# Side-chain changes in a minibinder against a DUF2188 protein

How can a small helical protein cover exposed nonpolar side chains while also satisfying the polar groups around them? That is the problem posed by this site on a DUF2188 domain-containing protein from Actinomycetes. A target helix presents leucine, tryptophan and methionine among charged residues, and neighbouring strands add a phenylalanine and hydrogen-bonding groups. Burying nonpolar surface generally pays, while taking a polar group out of water is costly unless it finds a partner.

Target sequence: MRRFEVVANHDVWDVLDGDDVVGIHPRKPDALWQAMTAARASSPSRLSVIAADGQVENTTEFHPGGTAAAQPGRRWRSSPPQADPDSSSAG

Starting binder, 90 residues: SPPTLAQRLNRAGLDAWAVLDALGDEAVIEEQLRRFYDYMVALEEVEARGDPGELERFLREQAQVAIEFLEGLPPDDDLAEIIEKAKELR

Folding the sequences together gives this model.
């Protein structure tokens, strides 16, 4: 499974693809945009967000699915806890 | 220690995007990604102001906004689970 991380690093946020730094962003939203887009393109994949103190804030898995998947009976299941939300109008 | 309200909302946003990505509606996926980005930008600004009461009101309002968006989409069992958890946050 491909592994992506968004890691707080002093005044920036690093985007990692395995061991490779593929992005460095001053703002967390920009790092998350890159990482979520990359994780989607590389599914099955896992994205972890790691705070400055080294704690994992959250981990989310992305799995291939939807109308492009010709695999009847397969269902998407989140491996992390079933927490949301999506809050598009405010972020 | 237990996760903060912001951490719970952020996790749910990522989980929602992952569910929507698996469903494969490109327009909805892009809209969700943009909505999550806007939320994260606003959160950063609210956190920088350092007012815990403002932060709590903001997060609860954002949870309700997210619920309304997700409830407007075609029914889906995995999405319904996310909606129910978001209702606990508002």
């Amino acid at each position: 499974m491909r592994r992506f991380e968004v890691v707080a690093n002093h005044d920036v946020w690093d985007v990692l693809d395995g061991d490779d730094v593929v992005g460095i962003h001053p703002r967390k939203p920009d790092a998350l945009w890159q990482a979520m887009t990359a994780a989607r393109a590389s599914s099955p994949s896992r994205l972890s967000v790691i705070a400055a103190d080294g704690q994992v804030e959250n981990t989310t898995e992305f799995h291939p699915g939807g109308t492009a998947a010709a695999q009847p009976g397969r269902r998407w299941r989140s491996s992390p806890p079933q927490a949301d939300p999506d809050s598009s109008s405010a972020g | 220690s237990p996760p903060t309200l912001a951490q719970r909302l952020n996790r749910a946003g990522l989980d929602a995007w992952a569910v929507l990505d698996a469903l494969g509606d490109e327009a909805v996926i892009e809209e969700q990604l943009r909505r999550f980005y806007d939320y994260m930008v606003a959160l950063e600004e609210v956190e920088a102001r350092g007012d815990p009461g403002e932060l709590e009101r903001f997060l609860r309002e954002q949870a309700q906004v997210a619920i309304e968006f997700l409830e407007g989409l075609p029914p889906d069992d995995d999405l319904a689970e996310i909606i129910e958890k978001a209702k606990e946050l508002r």

All structures and binding effects here are model predictions, so experiments might show something different.

In the starting complex, the binder's first helix lies along the target's strands and reaches target Met36 and Arg40. Its second helix follows the target from Arg27 to Arg40. Each step makes one change to the template, meaning the best design so far, and is judged against it.

## Step 1: p.Val19Tyr

The prediction for p.Val19Tyr on this target is a probable impairment, and a large one. Val19, in the binder's first helix, has no lasting contact with the target, yet with tyrosine there the binder cannot be placed reliably. Lost contacts do not explain this, though the much larger ring may disturb the packing of the binder's own helices. The template keeps valine.

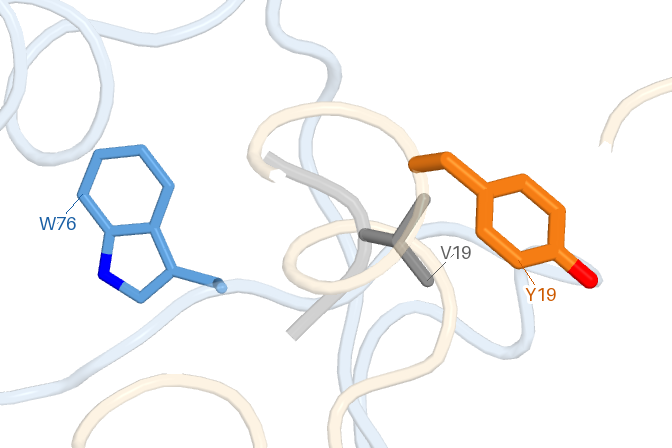
The p.Val19Tyr change near target Trp76, with the old side chain in gray, the new one in orange and the target in blue. Throughout, dashed lines are the polar contacts of just the one model drawn; the text goes by what most predictions agree on, which may be fewer bonds.

## Step 2: p.Ile29Asp

Once p.Ile29Asp is in the sequence, affinity is expected to be far lower. Ile29, in the binder's second helix, rests against target Arg40, whereas the aspartate variant has no trustworthy bound arrangement. An acid may look like a natural partner for arginine, but arginine also offers a hydrocarbon stem to pack against. Aspartate probably gives up that packing and puts a charge in a sheltered spot. Isoleucine stays.

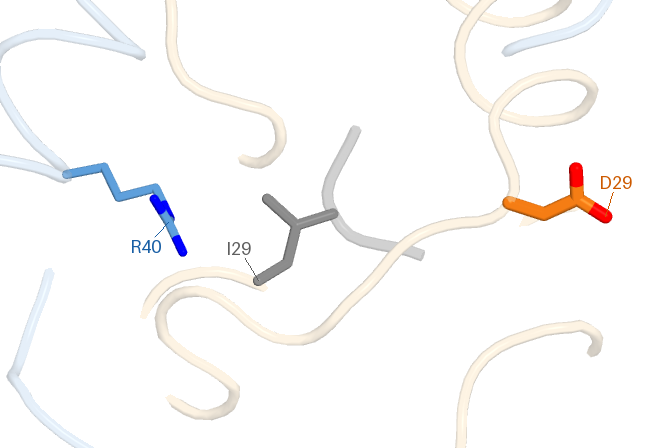
The p.Ile29Asp change beside target Arg40, with the variant overlaid on the earlier pose.

## Step 3: p.Arg11Gln

In the model, p.Arg11Gln likely favors complex formation, by a wide margin. Arg11, in the binder's first helix, hydrogen-bonds to the backbone of target Glu57 and leans on target Asn58. Glutamine still lies against Asn58, but hydrogen-bonds to it and to the backbone of target Thr59. The binder repositions, and its Gln7 gains a backbone hydrogen bond with target Asn58.

A short, neutral amide can both donate and accept hydrogen bonds, which plausibly suits this strand better than arginine's long, donor-only side chain. Gln11 enters the template.

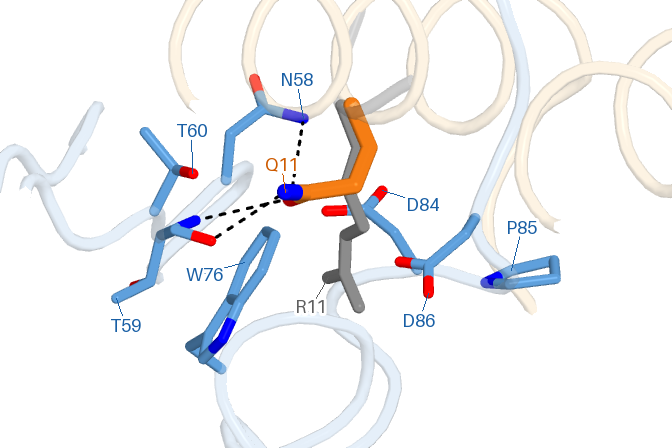
The p.Arg11Gln change near target Asn58, Thr59 and Thr60, with the old binder overlaid on the new pose.

## Step 4: p.Leu23Val

The computed effect of p.Leu23Val on binding, judged against the template, is neutral. Leu23, in the binder's first helix, only grazes target Thr67. Valine makes no persistent contact, and the pose shifts. So marginal a contact apparently contributes little, and the template retains leucine.

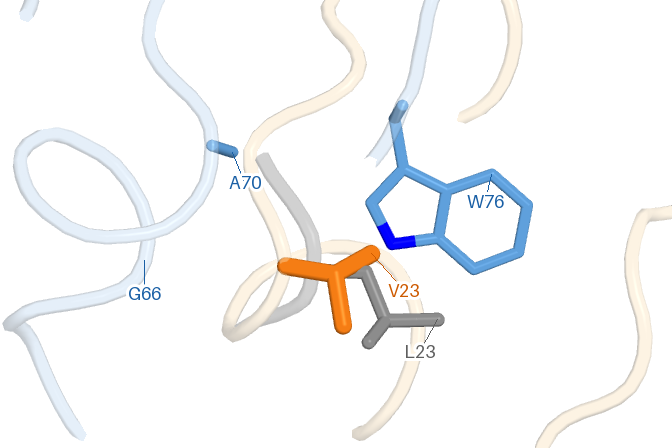
The p.Leu23Val change near target Gly66, Ala70 and Trp76, with the old binder overlaid on the new pose.

## Step 5: p.Ile82Glu

Set against the template, the p.Ile82Glu variant is about equal in predicted binding. Ile82, in the binder's fourth helix, just brushes target Ser87. With glutamate that contact lapses and the binder moves. The position seems peripheral enough to accept a charge, but the change is not carried forward.

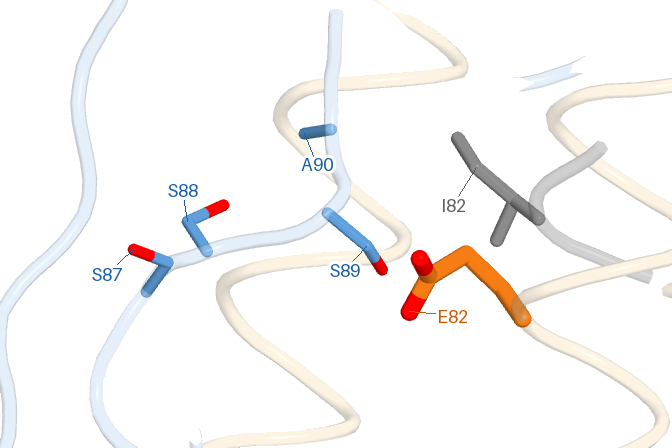
The p.Ile82Glu change near target Ser87 through Ala90.

## Step 6: p.Trp17Phe

Modelled on the target, p.Trp17Phe is a probable improvement. At this position in the binder's first helix, both rings sit against target Met36, Arg40 and Phe62, bridging helix and strand. The pose adjusts, but the unchanged partners do not explain the gain. Perhaps the smaller, wholly nonpolar ring settles more comfortably among them. Phe17 joins Gln11 in the template.

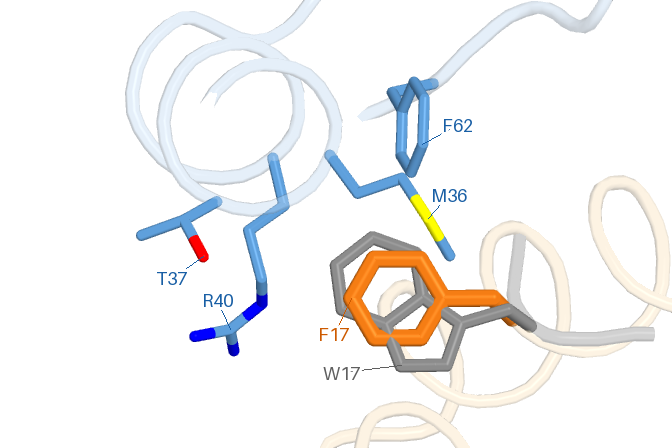
The p.Trp17Phe change among target Met36, Thr37, Arg40 and Phe62.

## Step 7: p.Ala18Asn

With p.Ala18Asn in the sequence, predicted affinity is lower. Ala18, in the binder's first helix, touches target Phe62. Asparagine exchanges that contact for a hydrogen bond to the backbone of target Glu61. An amide already bonds well with water, so the new bond may not repay the cost of shedding water and losing nonpolar packing. Alanine remains.

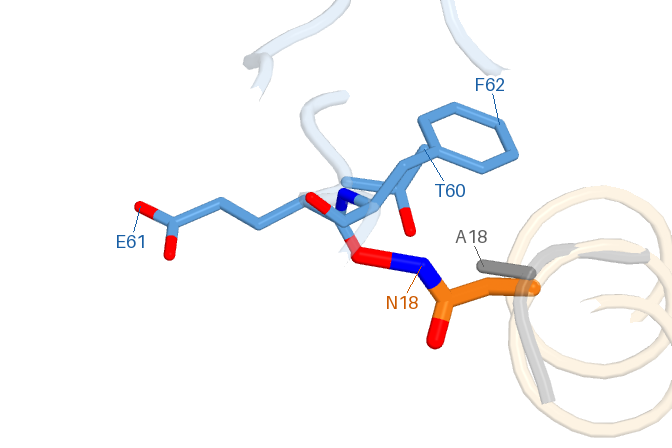
The p.Ala18Asn change beside target Thr60, Glu61 and Phe62.

## Step 8: p.Leu14Phe

The p.Leu14Phe change is predicted to disfavor complex formation. Leu14, in the binder's first helix, nestles against target Met36, Asn58 and Thr60. Phenylalanine keeps these partners and also reaches target Leu32 and Val49. However, the binder shifts, its Gln11 stops packing against target Asn58, and its Asp15 loses a hydrogen bond to target Thr60. The ring appears to gain its contacts at the expense of its neighbours, and leucine is kept.

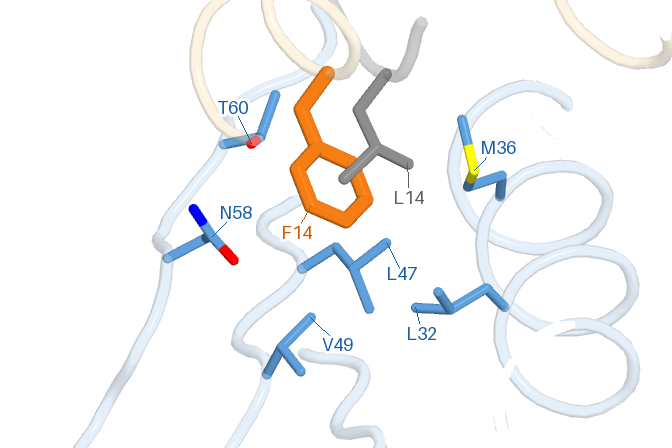
The p.Leu14Phe change among target Leu32, Met36, Val49, Asn58 and Thr60.

## Step 9: p.Leu14Tyr

Judged against the template, the modelled effect of p.Leu14Tyr on binding is a large reduction. Tyrosine touches target Val49 and Asn58 but gives up leucine's contacts with Met36 and Thr60. In the altered pose, binder Gln7 loses its backbone bond with target Asn58, and binder Gln11 loses both its packing there and its bond to the target Thr59 backbone.

New contacts, from binder Asp21 to target Phe62 and binder Leu23 to target Arg74, do not compensate. Both aromatic replacements seem too bulky to preserve the fit along the strand, and tyrosine's hydroxyl may add a burial cost. Leu14 stays.

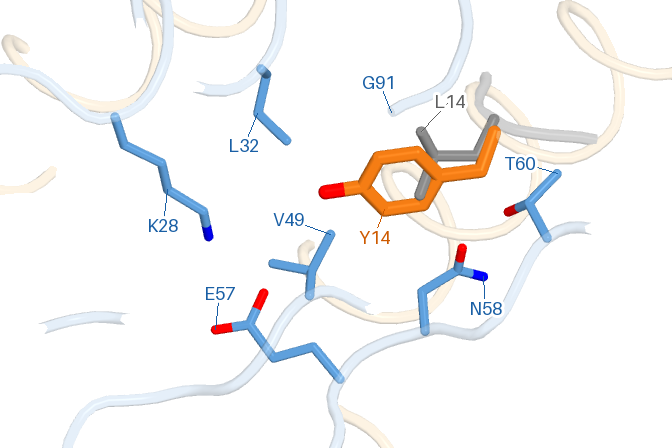
The p.Leu14Tyr change near target Val49, Asn58 and Thr60, with the old binder overlaid on the new pose.

## Step 10: p.Asp78Trp

When the p.Asp78Trp variant is compared with the template, its computed binding is much the same. Asp78, in the binder's fourth helix, has no stable target partner. Tryptophan reaches target Trp76 and Arg77 as the pose shifts. These lie outside the main site, where added contact apparently earns little. The change is not adopted.

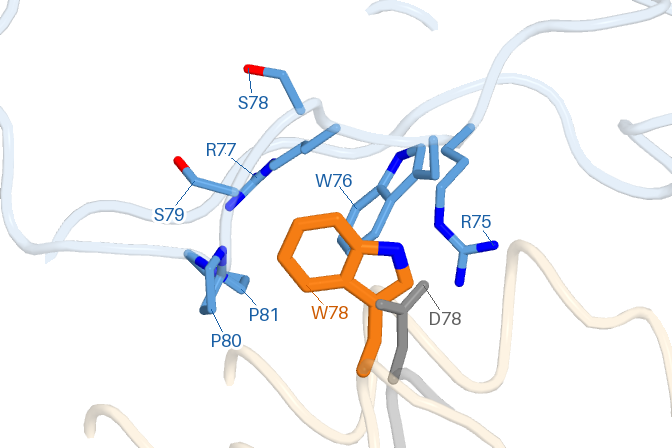
The p.Asp78Trp change beside target Arg75 through Pro81.

## Step 11: p.Leu33Lys

For p.Leu33Lys on the target, the prediction is a probable wash. Leu33, in the binder's second helix, lies against target Trp33 and Met36. In a shifted pose, lysine keeps the tryptophan contact, loses the methionine and hydrogen-bonds to target Thr37. Its flexible hydrocarbon chain may partly stand in for leucine while its amine finds a polar partner, making an even trade. The template keeps leucine.

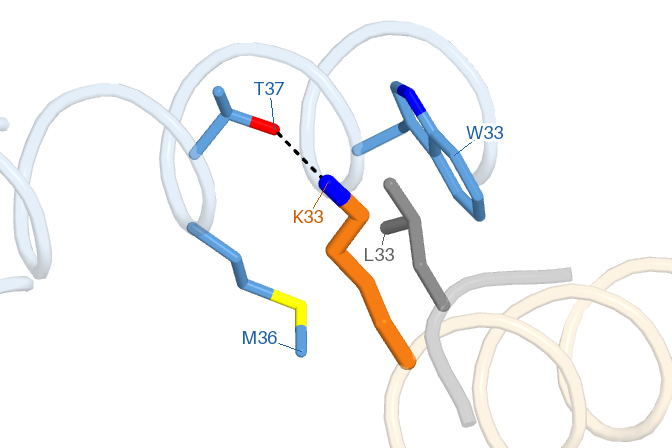
The p.Leu33Lys change against target Trp33, Met36 and Thr37.

## Step 12: p.Asp76Gln

Once p.Asp76Gln is in place, affinity is expected to be essentially unchanged. Neither side chain in this binder loop holds a contact with the target. Elsewhere, binder Glu44 loses its hydrogen bond to the target Lys28 backbone and its contact with target Pro29, which suggests that those interactions carry little weight. Aspartate is retained.

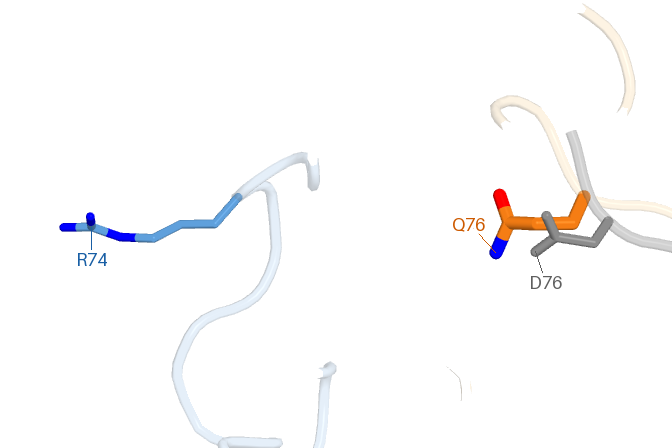
The p.Asp76Gln change near target Arg74.

## Step 13: p.Leu33Trp

According to the model, p.Leu33Trp likely disfavors complex formation, and strongly. The new tryptophan in the binder's second helix keeps leucine's partners, target Trp33 and Met36, and adds target Pro80 as the binder moves. These contacts alone do not account for the drop. Since flexible lysine is tolerated here, a reasonable inference is that a broad, rigid ring prevents the helices from seating properly. Leucine remains.

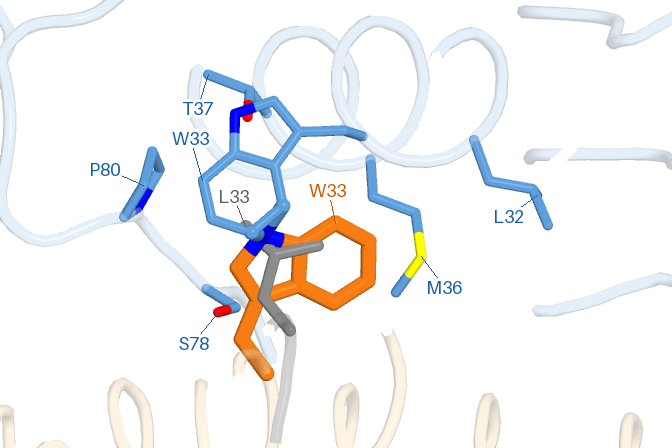
The p.Leu33Trp change near the target's own Trp33, Met36 and Pro80.

## Step 14: p.Val41Gln

Relative to the template, the predicted effect of p.Val41Gln on binding is neutral. Valine and glutamine both meet target Pro29 from the binder's second helix. Binder Asp21 gains contact with target Phe62, while binder Glu44 lets go of the target Lys28 backbone and Pro29. The position may be exposed enough to leave an amide in water. Valine stays.

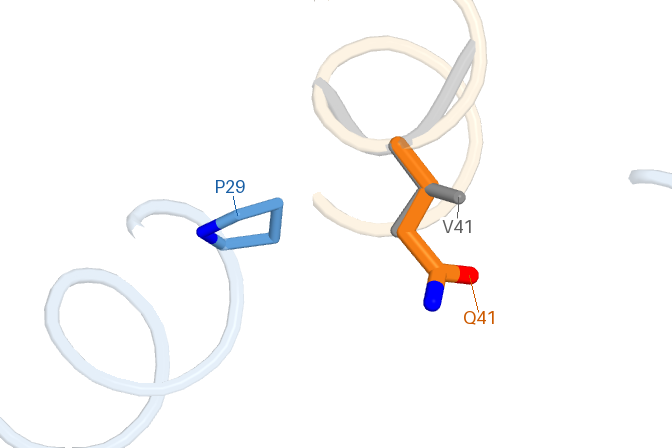
The p.Val41Gln change beside target Pro29, with the old binder overlaid on the new pose.

## Step 15: p.Asp78Ser

The p.Asp78Ser variant is set against the template, and its modelled binding is practically indistinguishable. The pose shifts, but serine, like aspartate, finds no regular target partner from the binder's fourth helix. The negative charge seems dispensable, and the template is left as it is.

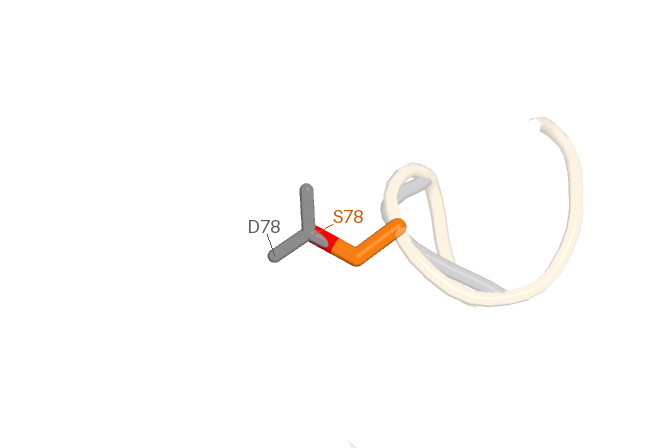
The p.Asp78Ser change, with the old binder overlaid on the new pose and no target residue close enough to draw.

## Step 16: p.Asp78Gly

On the target, p.Asp78Gly is computed to be a probable wash. Neither residue engages the target in a sustained way. Tryptophan, serine and glycine all fare about as well as aspartate at this binder position, suggesting that side-chain size matters little here. Glycine is not carried forward.

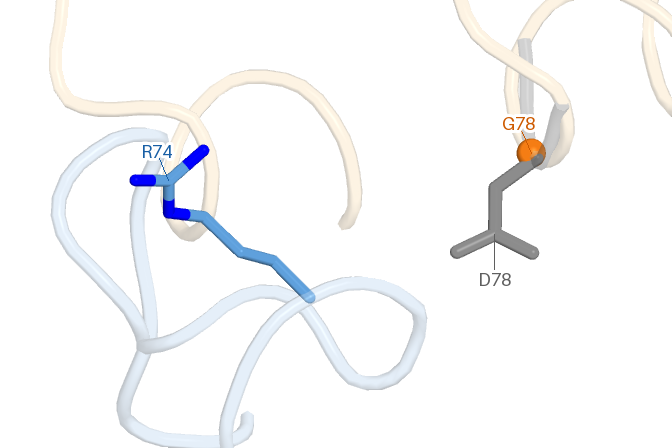
The p.Asp78Gly change near target Arg74.

## Step 17: p.Asp21Asn

With p.Asp21Asn in the sequence, predicted affinity stays about level. Asp21, in the binder's first helix, lies against target Arg40 and forms a salt bridge with it. Asparagine preserves the packing and offers a hydrogen bond instead. The pose shifts, and binder Glu44 again releases the target Lys28 backbone and Pro29. A neutral partner may suffice because binder Glu26 also pairs with Arg40. The template keeps aspartate.

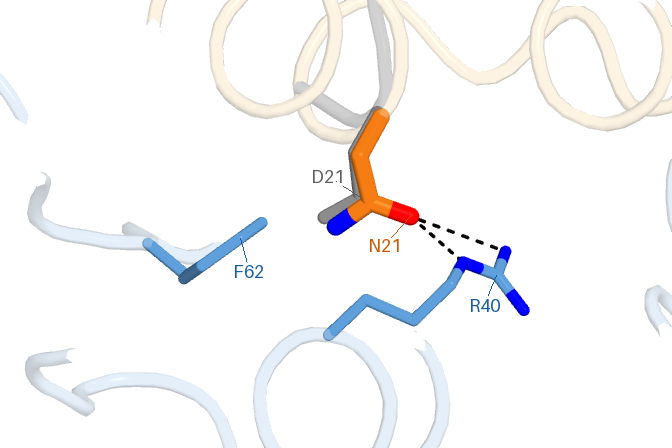
The p.Asp21Asn change near target Arg40 and Phe62, with the old binder overlaid on the new pose.

## Step 18: p.Asp77Tyr

The p.Asp77Tyr change is expected to leave complex formation largely unaffected. Asp77, in the binder's fourth helix, has no consistent target contact. Tyrosine leans on target Trp76, while binder Glu44 loses its bond to the target Lys28 backbone. As at the adjacent position, an aromatic contact outside the main site brings no evident benefit, and the change is not kept.

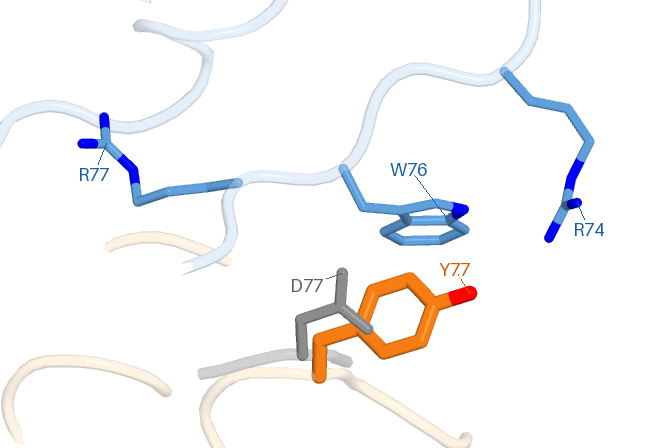
The p.Asp77Tyr change near target Arg74, Trp76 and Arg77.

## The design with p.Arg11Gln and p.Trp17Phe

The best design in the series carries p.Arg11Gln and p.Trp17Phe. It ranks far above the start in predicted binding, and its interface is modelled with confidence.

Final sequence: SPPTLAQRLNQAGLDAFAVLDALGDEAVIEEQLRRFYDYMVALEEVEARGDPGELERFLREQAQVAIEFLEGLPPDDDLAEIIEKAKELR

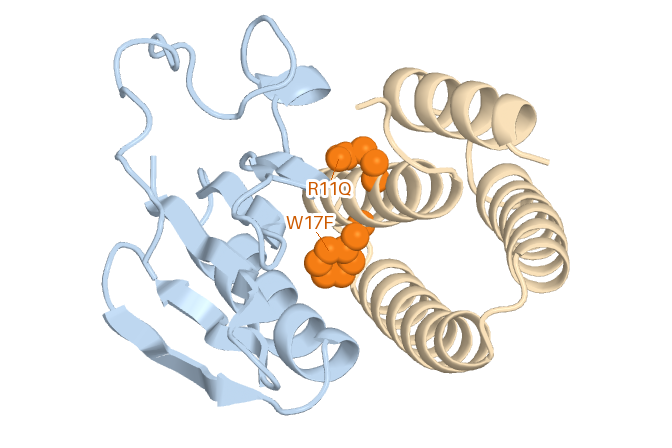
The whole final complex, with the target in pale blue, the binder in pale orange and the changed side chains, Gln11 and Phe17, as orange spheres.

## What this target wants from a binder

Along the target's strand from Asn58 to Thr60, the predictions favor well-placed hydrogen bonds from binder Gln7, Gln11 and Asp15, with glutamine much preferred to arginine at position 11. Around target Met36 and Phe62, they favor nonpolar side chains of fitting size: leucine at binder position 14, phenylalanine at 17 and alanine at 18.

Target Arg40 is served by both nonpolar packing, from binder Phe17 and Ile29, and polar partners, binder Asp21 and Glu26. Asparagine does about as well at position 21. Binder Leu33, Phe36, Tyr37, Met40 and Val41 cover the target helix, with lysine tolerated at 33 and glutamine at 41, and binder Glu44 pairs with target Arg27.

The predictions argue against aromatic rings at binder position 14, asparagine at 18, aspartate at 29 and tryptophan at 33. They also disfavor tyrosine at 19, even though valine there has no lasting target contact. The changes tried at binder positions 23, 76, 77, 78 and 82 make little difference. Overall, they favor side chains that fit the central site without displacing their neighbours over those that merely touch more of the target.